The starting design was an antibody Fv modelled against a response regulator from Alphaproteobacteria. All structures and binding effects described here were computed rather than measured.

Target sequence: MRVLIVEDEIMVAMLVEDLLTDLGCDVTGPAVSAETAVEAARSELVDFALLDVNLDGGTSFAAADVLRERGVPFAFVTGYGDQGVRPDLRDAPILSKPVDPRQLARTIAAAR

Starting design: VH: QVQLVQSGAEVKKPGSSVKVSCKASGYTSIYYLISWVRQAPGQGLEYLGIITSLGRRTNYNEKFKGRVTITADKSTSTAYMELSSLRSEDTAVYYCARIEVEYGPGGGYSFVWGQGTMVTVSS VL: DVVMTQSPLSLPVTLGQPASISCRSSQSLLSSDGNILLYWFQQRPGQSPRRLIYKVSNRSSGVPDRFSGSGSGTDFTLKISRVEAEDVGVYYCMQDGSFQLTFGQGTKLEIK

Modelled complex:
């Protein structure tokens, strides 16, 4: 399973990459800004994406719109629960920071 | 209780390399980071780079890119930092720091530091 | 690159009196999830650093409540309500965004 990470915090991105690799995923990214997230969402050949909500230069919502248009499932990562997620995107899974390995594993298993 | 034990002090000549080890002991998650930070005499802390505990990903301070190499050996729970083309201004105490997610109230990242390794570069 | 600037760099304090250390960042430390990625470390003479405060205001386990952190955006403060002899050392602010760890210059606290 190929997974795009969109995350601008080095410690979060690196720890999540290790978790995903152990779950048998091939990790792409991280894309670290709103602009590069949209570019990656458009161009990368991935099966799933893990999106931090807030990025340098904006949010990941434009990237989420691109992924939805392309039929690529995604989950959000946030410290605010669903309140920070645009209402029409709240049907996507939302994971709390710091990322719980068991919650991530369940999210990946559900996407397979 | 996690402890980080670093290799002993080293005296090096300019132009040589140094490799410092950082061994983790105690009961711990396999998902953590090791960061390397140095402190020149009488100076502040300076970030060198970071590696995942499984050795899969690294990130380096741009200032040191090309001279610093960080590796990890998961079988021995040991991270290594190698600094090449040493100069007198590389004289410093080199620290490793283990970074791990703290779950529970407040959350965040724990930092557990090694005891430091003095590296002296002199002719 | 984010630059972290502390003031004062030297802070002589009378025992039992308050102390205040300022840290300014060259850009906002507000993370993608709304957390502010600002830490305070204490380094006692001859010792390794230890974390005092994370995410601006959260005390690490075992840190006395006389230590408090505050601030937002680019302007942050560590306060010690009543300085004790054990508080002697150098205090560093640190940020972990922009895929680098960046420290302030340090503030040396001494008893006068």
């Amino acid at each position: 399973m190929r997974v795009l990470i969109v995350e601008d915090e080095i410690m979060v991105a690196m720890l999540v990459e290790d978790l995903l690799t152990d779950l048998g995923c091939d990790v792409t990214g991280p894309a670290v800004s709103a602009e590069t997230a949209v570019e990656a969402a458009r161009s990368e050949l991935v099966d799933f994406a893990l999106l931090d909500v807030n990025l340098d230069g904006g949010t990941s919502f434009a990237a989420a719109d691109v992924l939805r248009e392309r039929g690529v499932p995604f989950a959000f990562v946030t410290g605010y629960g669903d309140q920070g997620v645009r209402p029409d995107l709240r049907d996507a899974p939302i994971l709390s920071k710091p990322v719980d390995p068991r919650q991530l594993a369940r999210t990946i298993a559900a996407a397979r | 209780q996690v402890q980080l034990v670093q290799s002993g002090a080293e005296v090096k000549k300019p132009g040589s390399s140094v490799k410092v080890s950082c061994k983790a002991s105690g009961y711990t998650s396999i998902y953590y980071l090791i960061s390397w930070v140095r402190q020149a005499p009488g100076q502040g802390l300076e970030y060198l780079g970071i590696i995942t505990s499984l050795g899969r990903r690294t990130n380096y301070n741009e200032k040191f890119k090309g001279r610093v190499t960080i590796t990890a050996d998961k079988s021995t729970s040991t991270a290594y930092m190698e600094l090449s083309s040493l100069r007198s201004e590389d004289t410093a105490v080199y620290y490793c720091a283990r970074i791990e997610v703290e779950y529970g109230p407040g959350g965040g990242y724990s930092f557990v530091w090694g005891q430091g390794t003095m590296v002296t570069v002199s002719s | 690159d984010v630059v972290m600037t502390q003031s004062p760099l030297s802070l002589p304090v009378t025992l039992g009196q308050p102390a205040s250390i300022s840290c300014r960042s060259s850009q906002s430390l507000l993370s993608s999830d709304g957390n502010i990625l600002l830490y305070w470390f204490q380094q006692r003479p001859g010792q390794s650093p230890r974390r005092l405060i994370y995410k601006v205001s959260n005390r690490s386990s075992g840190v006395p409540d006389r230590f408090s952190g505050s601030g937002s955006g680019t302007d942050f403060t560590l306060k010690i309500s009543r300085v004790e002899a054990e508080d002697v050392g150098v205090y560093y602010c640190m940020q972990d965004g922009s895929f680098q760890l960046t420290f302030g210059q340090g503030t040396k606290l001494e008893i006068k």

Residues are numbered sequentially along each chain, not by an antibody scheme. The heavy chain lay across a target helix, covering its hydrophobic Met11, Met14 and Leu15, while heavy Arg56 and Arg57 paired with the acidic patch of target Glu17, Asp18 and Asp22. The light chain's CDR-L1 reached into polar loops around target Asp8, Asn54 and Lys97.

## Heavy Y109W

With heavy Y109W in CDR-H3, predicted affinity rose. Tryptophan touched the same target residues as tyrosine had, Met11, Val12 and Leu15, but its larger ring probably covered this hydrophobic patch more fully. Elsewhere, heavy Thr52 gained a hydrogen bond to target Asp18. This variant became the current lead.

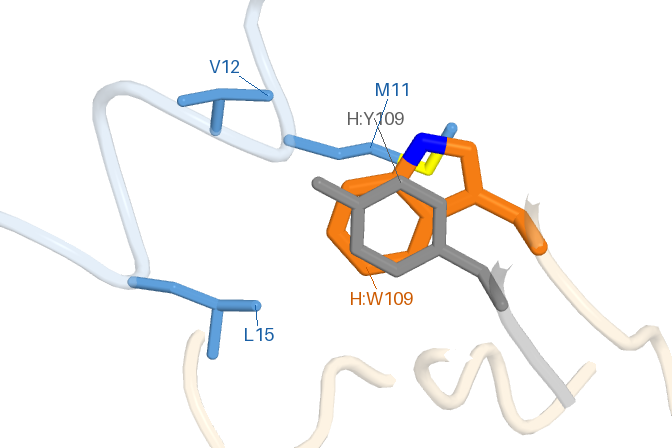
Heavy Y109W, with the old side chain in gray, the new one in orange, and target Met11, Val12 and Leu15 in blue. Here and below, any dashes link polar atoms that lie close in one sampled model; only those that persist from model to model count as bonds in the text.

## Heavy L33I

Heavy L33I in CDR-H1 reduced predicted binding. Leucine had rested against target Met11, Met14 and Leu15, whereas isoleucine reached only Met11. The two are equal in size, but isoleucine branches closer to the backbone, a shape that apparently fitted the helix less well. Leucine stayed.

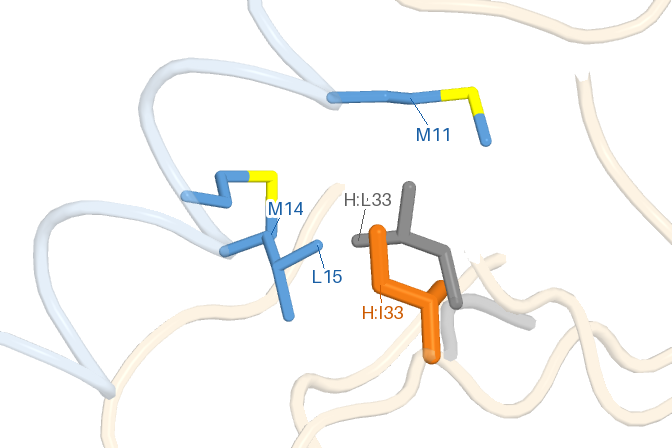
Heavy L33I beside target Met11, Met14 and Leu15.

## Light D33N and L101F

Together, light D33N in CDR-L1 and L101F in CDR-L3 were predicted to diminish binding. The aspartate had only grazed target Tyr80, and the asparagine merely brushed target Glu9, Asn54 and Lys97. Phenylalanine met target Met11, as leucine had. Farther away, heavy Leu33 lost target Leu15, and heavy Arg56 lost its salt bridge to target Asp22. Neither mutation could be blamed alone, and both were dropped.

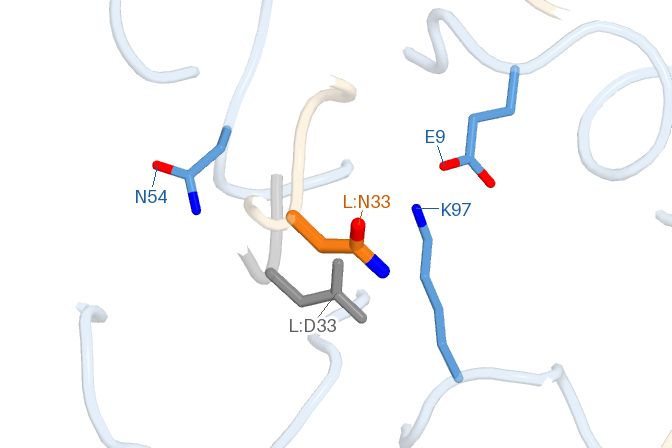
Light D33N near target Glu9, Asn54 and Lys97, with the old binder overlaid on the new pose.

## Heavy V101P

Predicted binding was essentially unchanged by heavy V101P. Both valine and proline at this CDR-H3 position leaned on target Pro98, suggesting that either compact, nonpolar side chain could serve. The current lead remained as it was.

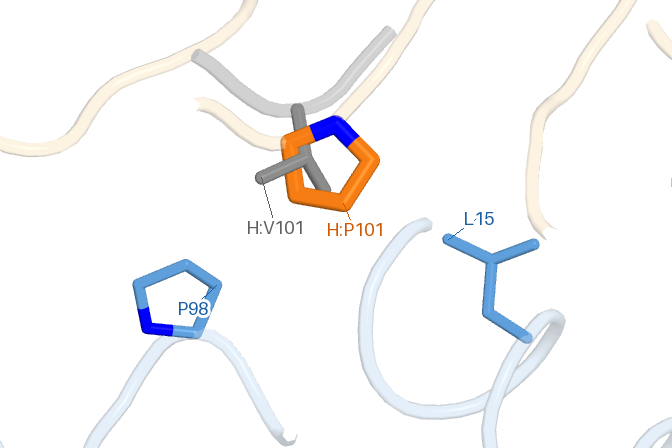
Heavy V101P with target Leu15 and Pro98.

## Light Q100P

Light Q100P in CDR-L3 was predicted to boost binding. Neither residue made a lasting contact with the target, so direct interactions do not explain the gain. Proline restricts the backbone and may have steadied the loop, where neighboring light Phe99 picked up target Met11 while light Leu101 let it go. The mutation was carried forward.

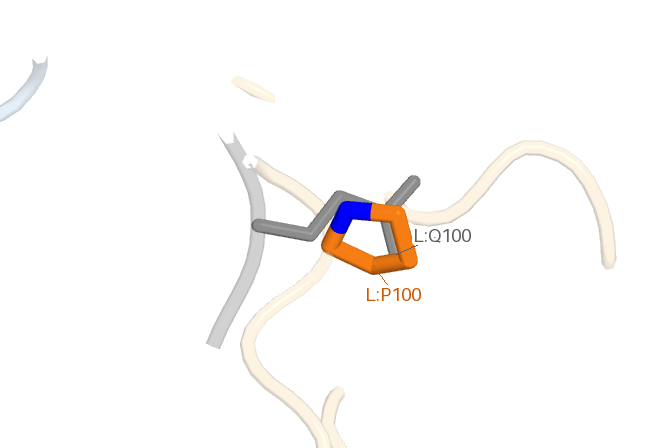
Light Q100P, with the old binder overlaid on the new pose and no target residue near enough to draw.

## Heavy L54K

Heavy L54K in CDR-H2 left predicted affinity about level. Leucine had lain against target Asp18 and Asp22, with a backbone hydrogen bond to Asp18. Lysine touched both and formed a salt bridge to Asp22, but the hydrogen bond disappeared. The trade may simply have cancelled out, and leucine was retained.

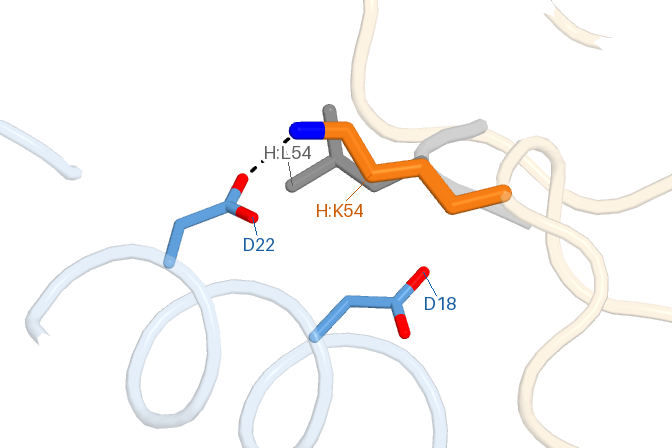
Heavy L54K next to target Asp18 and Asp22.

## Light S32G

After light S32G in CDR-L1, predicted binding hardly moved. Serine had hydrogen-bonded to target Asp8 and the backbone of Asn54, and touched Leu55. Glycine made only a backbone hydrogen bond to Asp8. Polar contacts compete with water, which may be why losing these cost so little. The current lead kept serine.

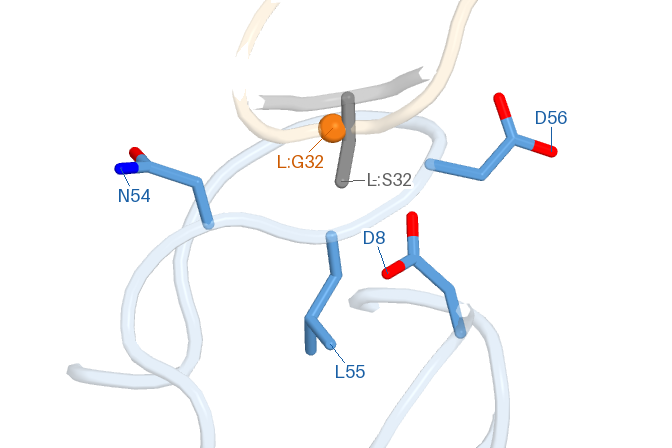
Light S32G among target Asp8, Asn54, Leu55 and Asp56.

## Light G97A

Light G97A in CDR-L3 made no clear difference to predicted affinity. Alanine, like glycine, only skimmed target Ile10, so the added methyl group seemingly found little to bury. It was not adopted.

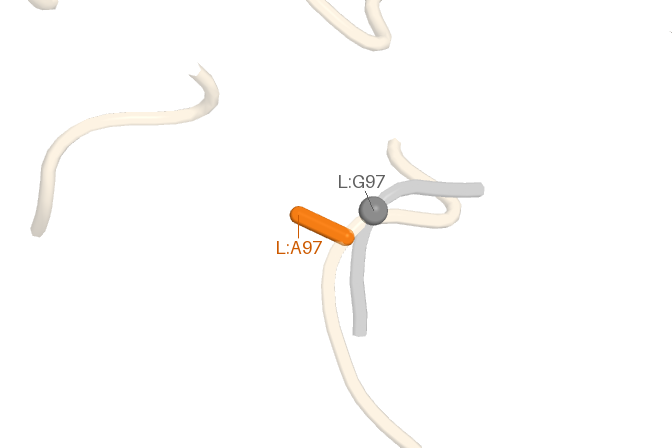
Light G97A, with no target residue close enough to be shown.

## Light F99K

Predicted binding held roughly steady with light F99K in CDR-L3. Phenylalanine had covered target Ile10, Met11 and Met14, while lysine scarcely reached Ile10. Heavy-chain contacts also shifted, but they do not clearly explain why the lost packing was tolerated. Phenylalanine stayed.

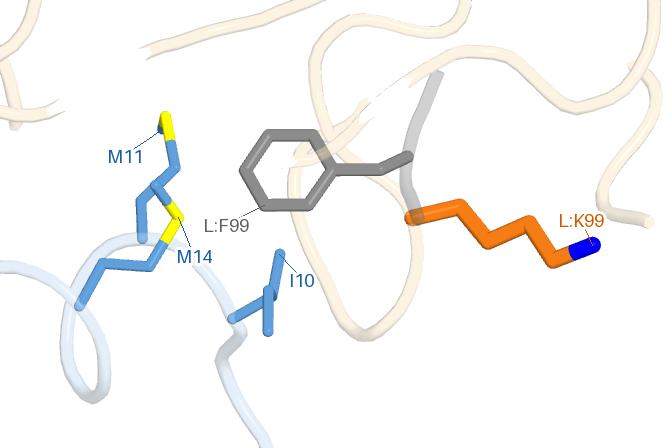
Light F99K facing target Ile10, Met11 and Met14.

## Light N35D

The CDR-L1 mutation light N35D left predicted binding much the same. Asparagine had been at the edge of contact with target Glu9, and aspartate put a like charge near it. Any repulsion was perhaps softened by water at this peripheral site. The mutation was set aside.

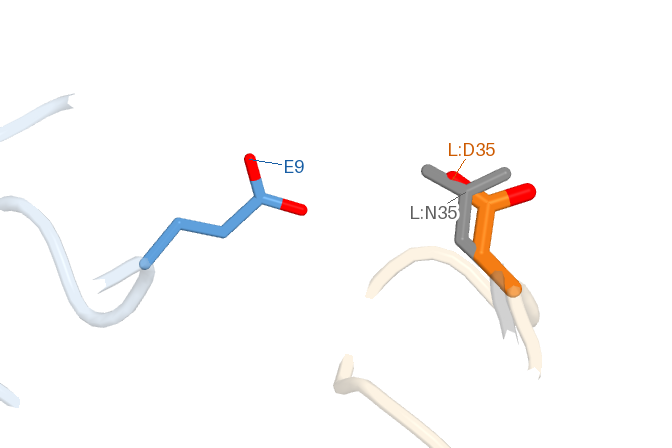
Light N35D near target Glu9.

## Heavy V101P and light D96I

Combining heavy V101P with light D96I in CDR-L3 improved predicted binding. Proline preserved valine's contact with target Pro98, and isoleucine took over aspartate's place against target Met11. A hydrocarbon side chain plausibly suits methionine better than a charge that is costly to bury. Heavy V101P had been neutral in an earlier lead, but light D96I was never tried alone, so the gain belongs to the pair. Both entered the current lead.

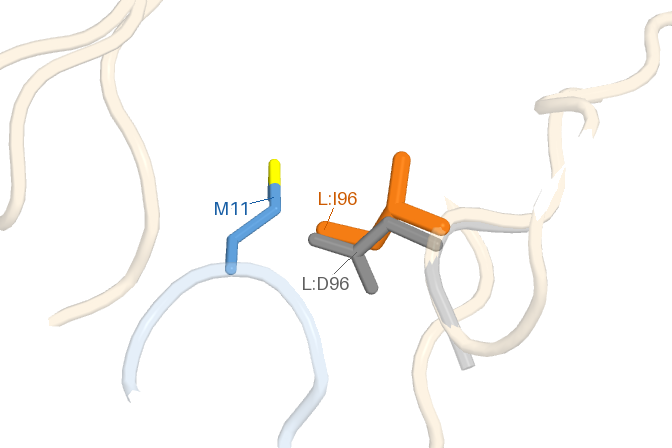
Light D96I against target Met11.

## Heavy Y31R and Y32R

With heavy Y31R and Y32R in CDR-H1, predicted affinity fell. Heavy Tyr31 had spanned target Leu15, Leu19, Val99 and Pro101, of which arginine retained only Pro101. At heavy position 32, both residues just grazed target Leu15. Exchanging an aromatic ring for a charge on this nonpolar surface is a likely cause, though the mutations were not separated. Both tyrosines were kept.

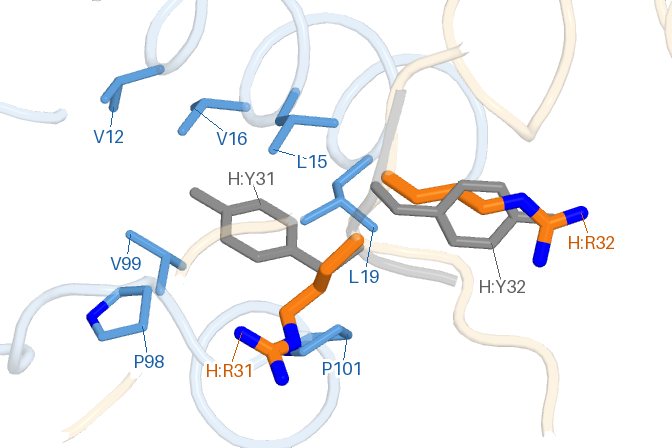
Heavy Y31R and Y32R with target residues including Leu15, Leu19, Val99 and Pro101.

## Heavy R57N

Heavy R57N in CDR-H2 had little effect on predicted binding. Arginine had formed a salt bridge with target Glu17, touched Asp18 and hydrogen-bonded to Thr21. The shorter asparagine instead settled against target Met14 and bonded to its backbone, which may have compensated. Arginine remained in the current lead.

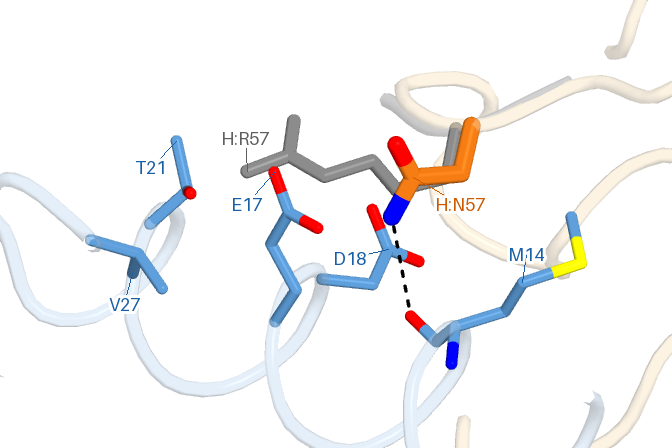
Heavy R57N with target Met14, Glu17, Asp18, Thr21 and Val27.

## Heavy W109Y

Restoring the original tyrosine through heavy W109Y lowered predicted affinity. Tryptophan had engaged target Met11, Val12 and Leu15, but tyrosine now held only Met11. This agreed with the earlier swap in suggesting that the larger ring fills the site better, and tryptophan stayed.

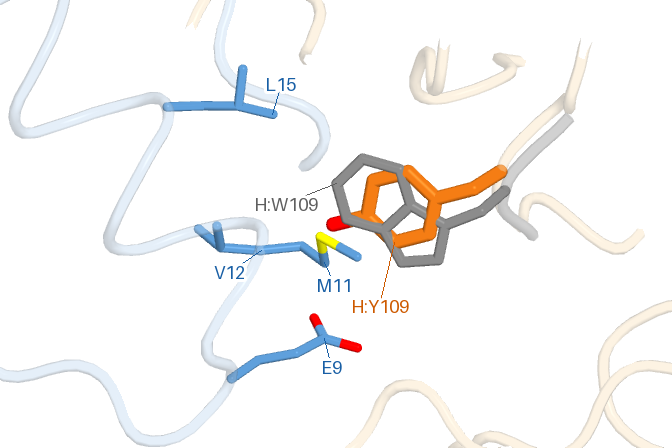
Heavy W109Y beside target Glu9, Met11, Val12 and Leu15.

## Light I96L

For light I96L, predicted binding was about unchanged. Leucine sat against target Met11 just as isoleucine had, so this position seemed less sensitive to branching than heavy position 33. Isoleucine was retained.

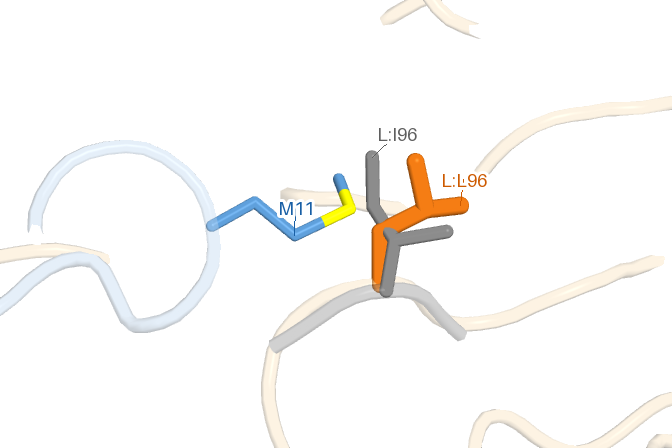
Light I96L next to target Met11.

## Heavy S53E

Heavy S53E in CDR-H2 was predicted to diminish binding. Serine and glutamate each made only glancing contact with target Asp18, so the contacts offer no clear explanation. Longer-range repulsion from the target's acidic patch is one possibility. Serine was kept.

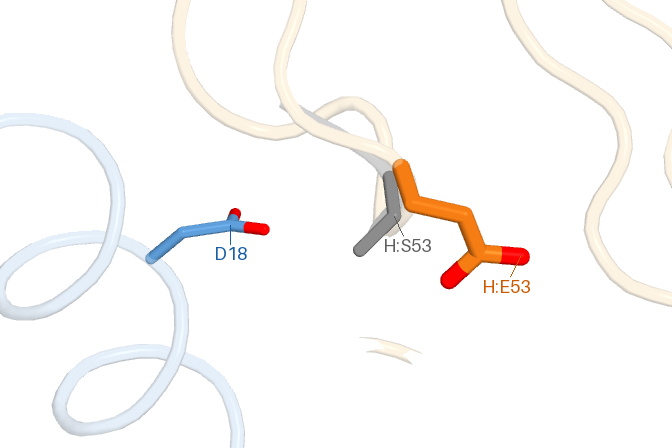
Heavy S53E near target Asp18.

## What the predictions favor

The best design carried heavy V101P and Y109W with light D96I and Q100P, and its predicted binding was far better than that of the start.

Final design: VH: QVQLVQSGAEVKKPGSSVKVSCKASGYTSIYYLISWVRQAPGQGLEYLGIITSLGRRTNYNEKFKGRVTITADKSTSTAYMELSSLRSEDTAVYYCARIEPEYGPGGGWSFVWGQGTMVTVSS VL: DVVMTQSPLSLPVTLGQPASISCRSSQSLLSSDGNILLYWFQQRPGQSPRRLIYKVSNRSSGVPDRFSGSGSGTDFTLKISRVEAEDVGVYYCMQIGSFPLTFGQGTKLEIK

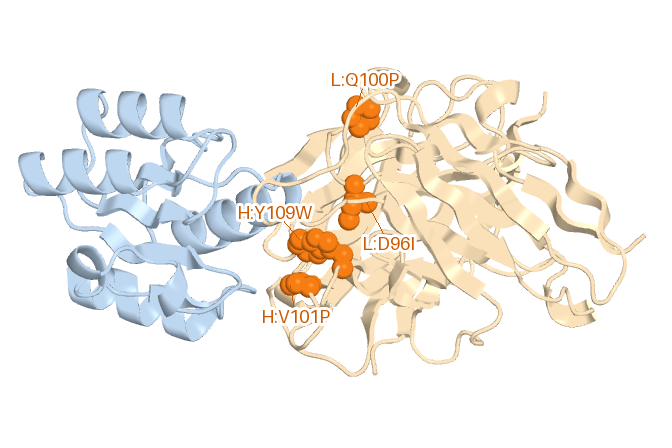
The final complex, with the target in pale blue, the binder in pale orange, and side chains that differ from the start as orange spheres.

The predictions favor a well-fitted hydrophobic cover over target Met11, Val12, Met14, Leu15 and Leu19. That means tryptophan at heavy 109, leucine at heavy 33 and, on evidence from paired mutations, probably tyrosine at heavy 31 and isoleucine or leucine at light 96. Proline is favored at light 100, perhaps for loop shape, while valine or proline can serve at heavy 101.

Around this core, heavy Thr52, Arg56 and Arg57 supplied polar partners for the target's acidic patch. The rim was often forgiving: neither adding a salt bridge at heavy 54 nor removing one at heavy 57 clearly changed predicted affinity. The predictions argue against a smaller ring at heavy 109, isoleucine's branching at heavy 33, paired arginines at heavy 31 and 32, the combination of light D33N and L101F, and glutamate at heavy 53 beside the target's own negative charges.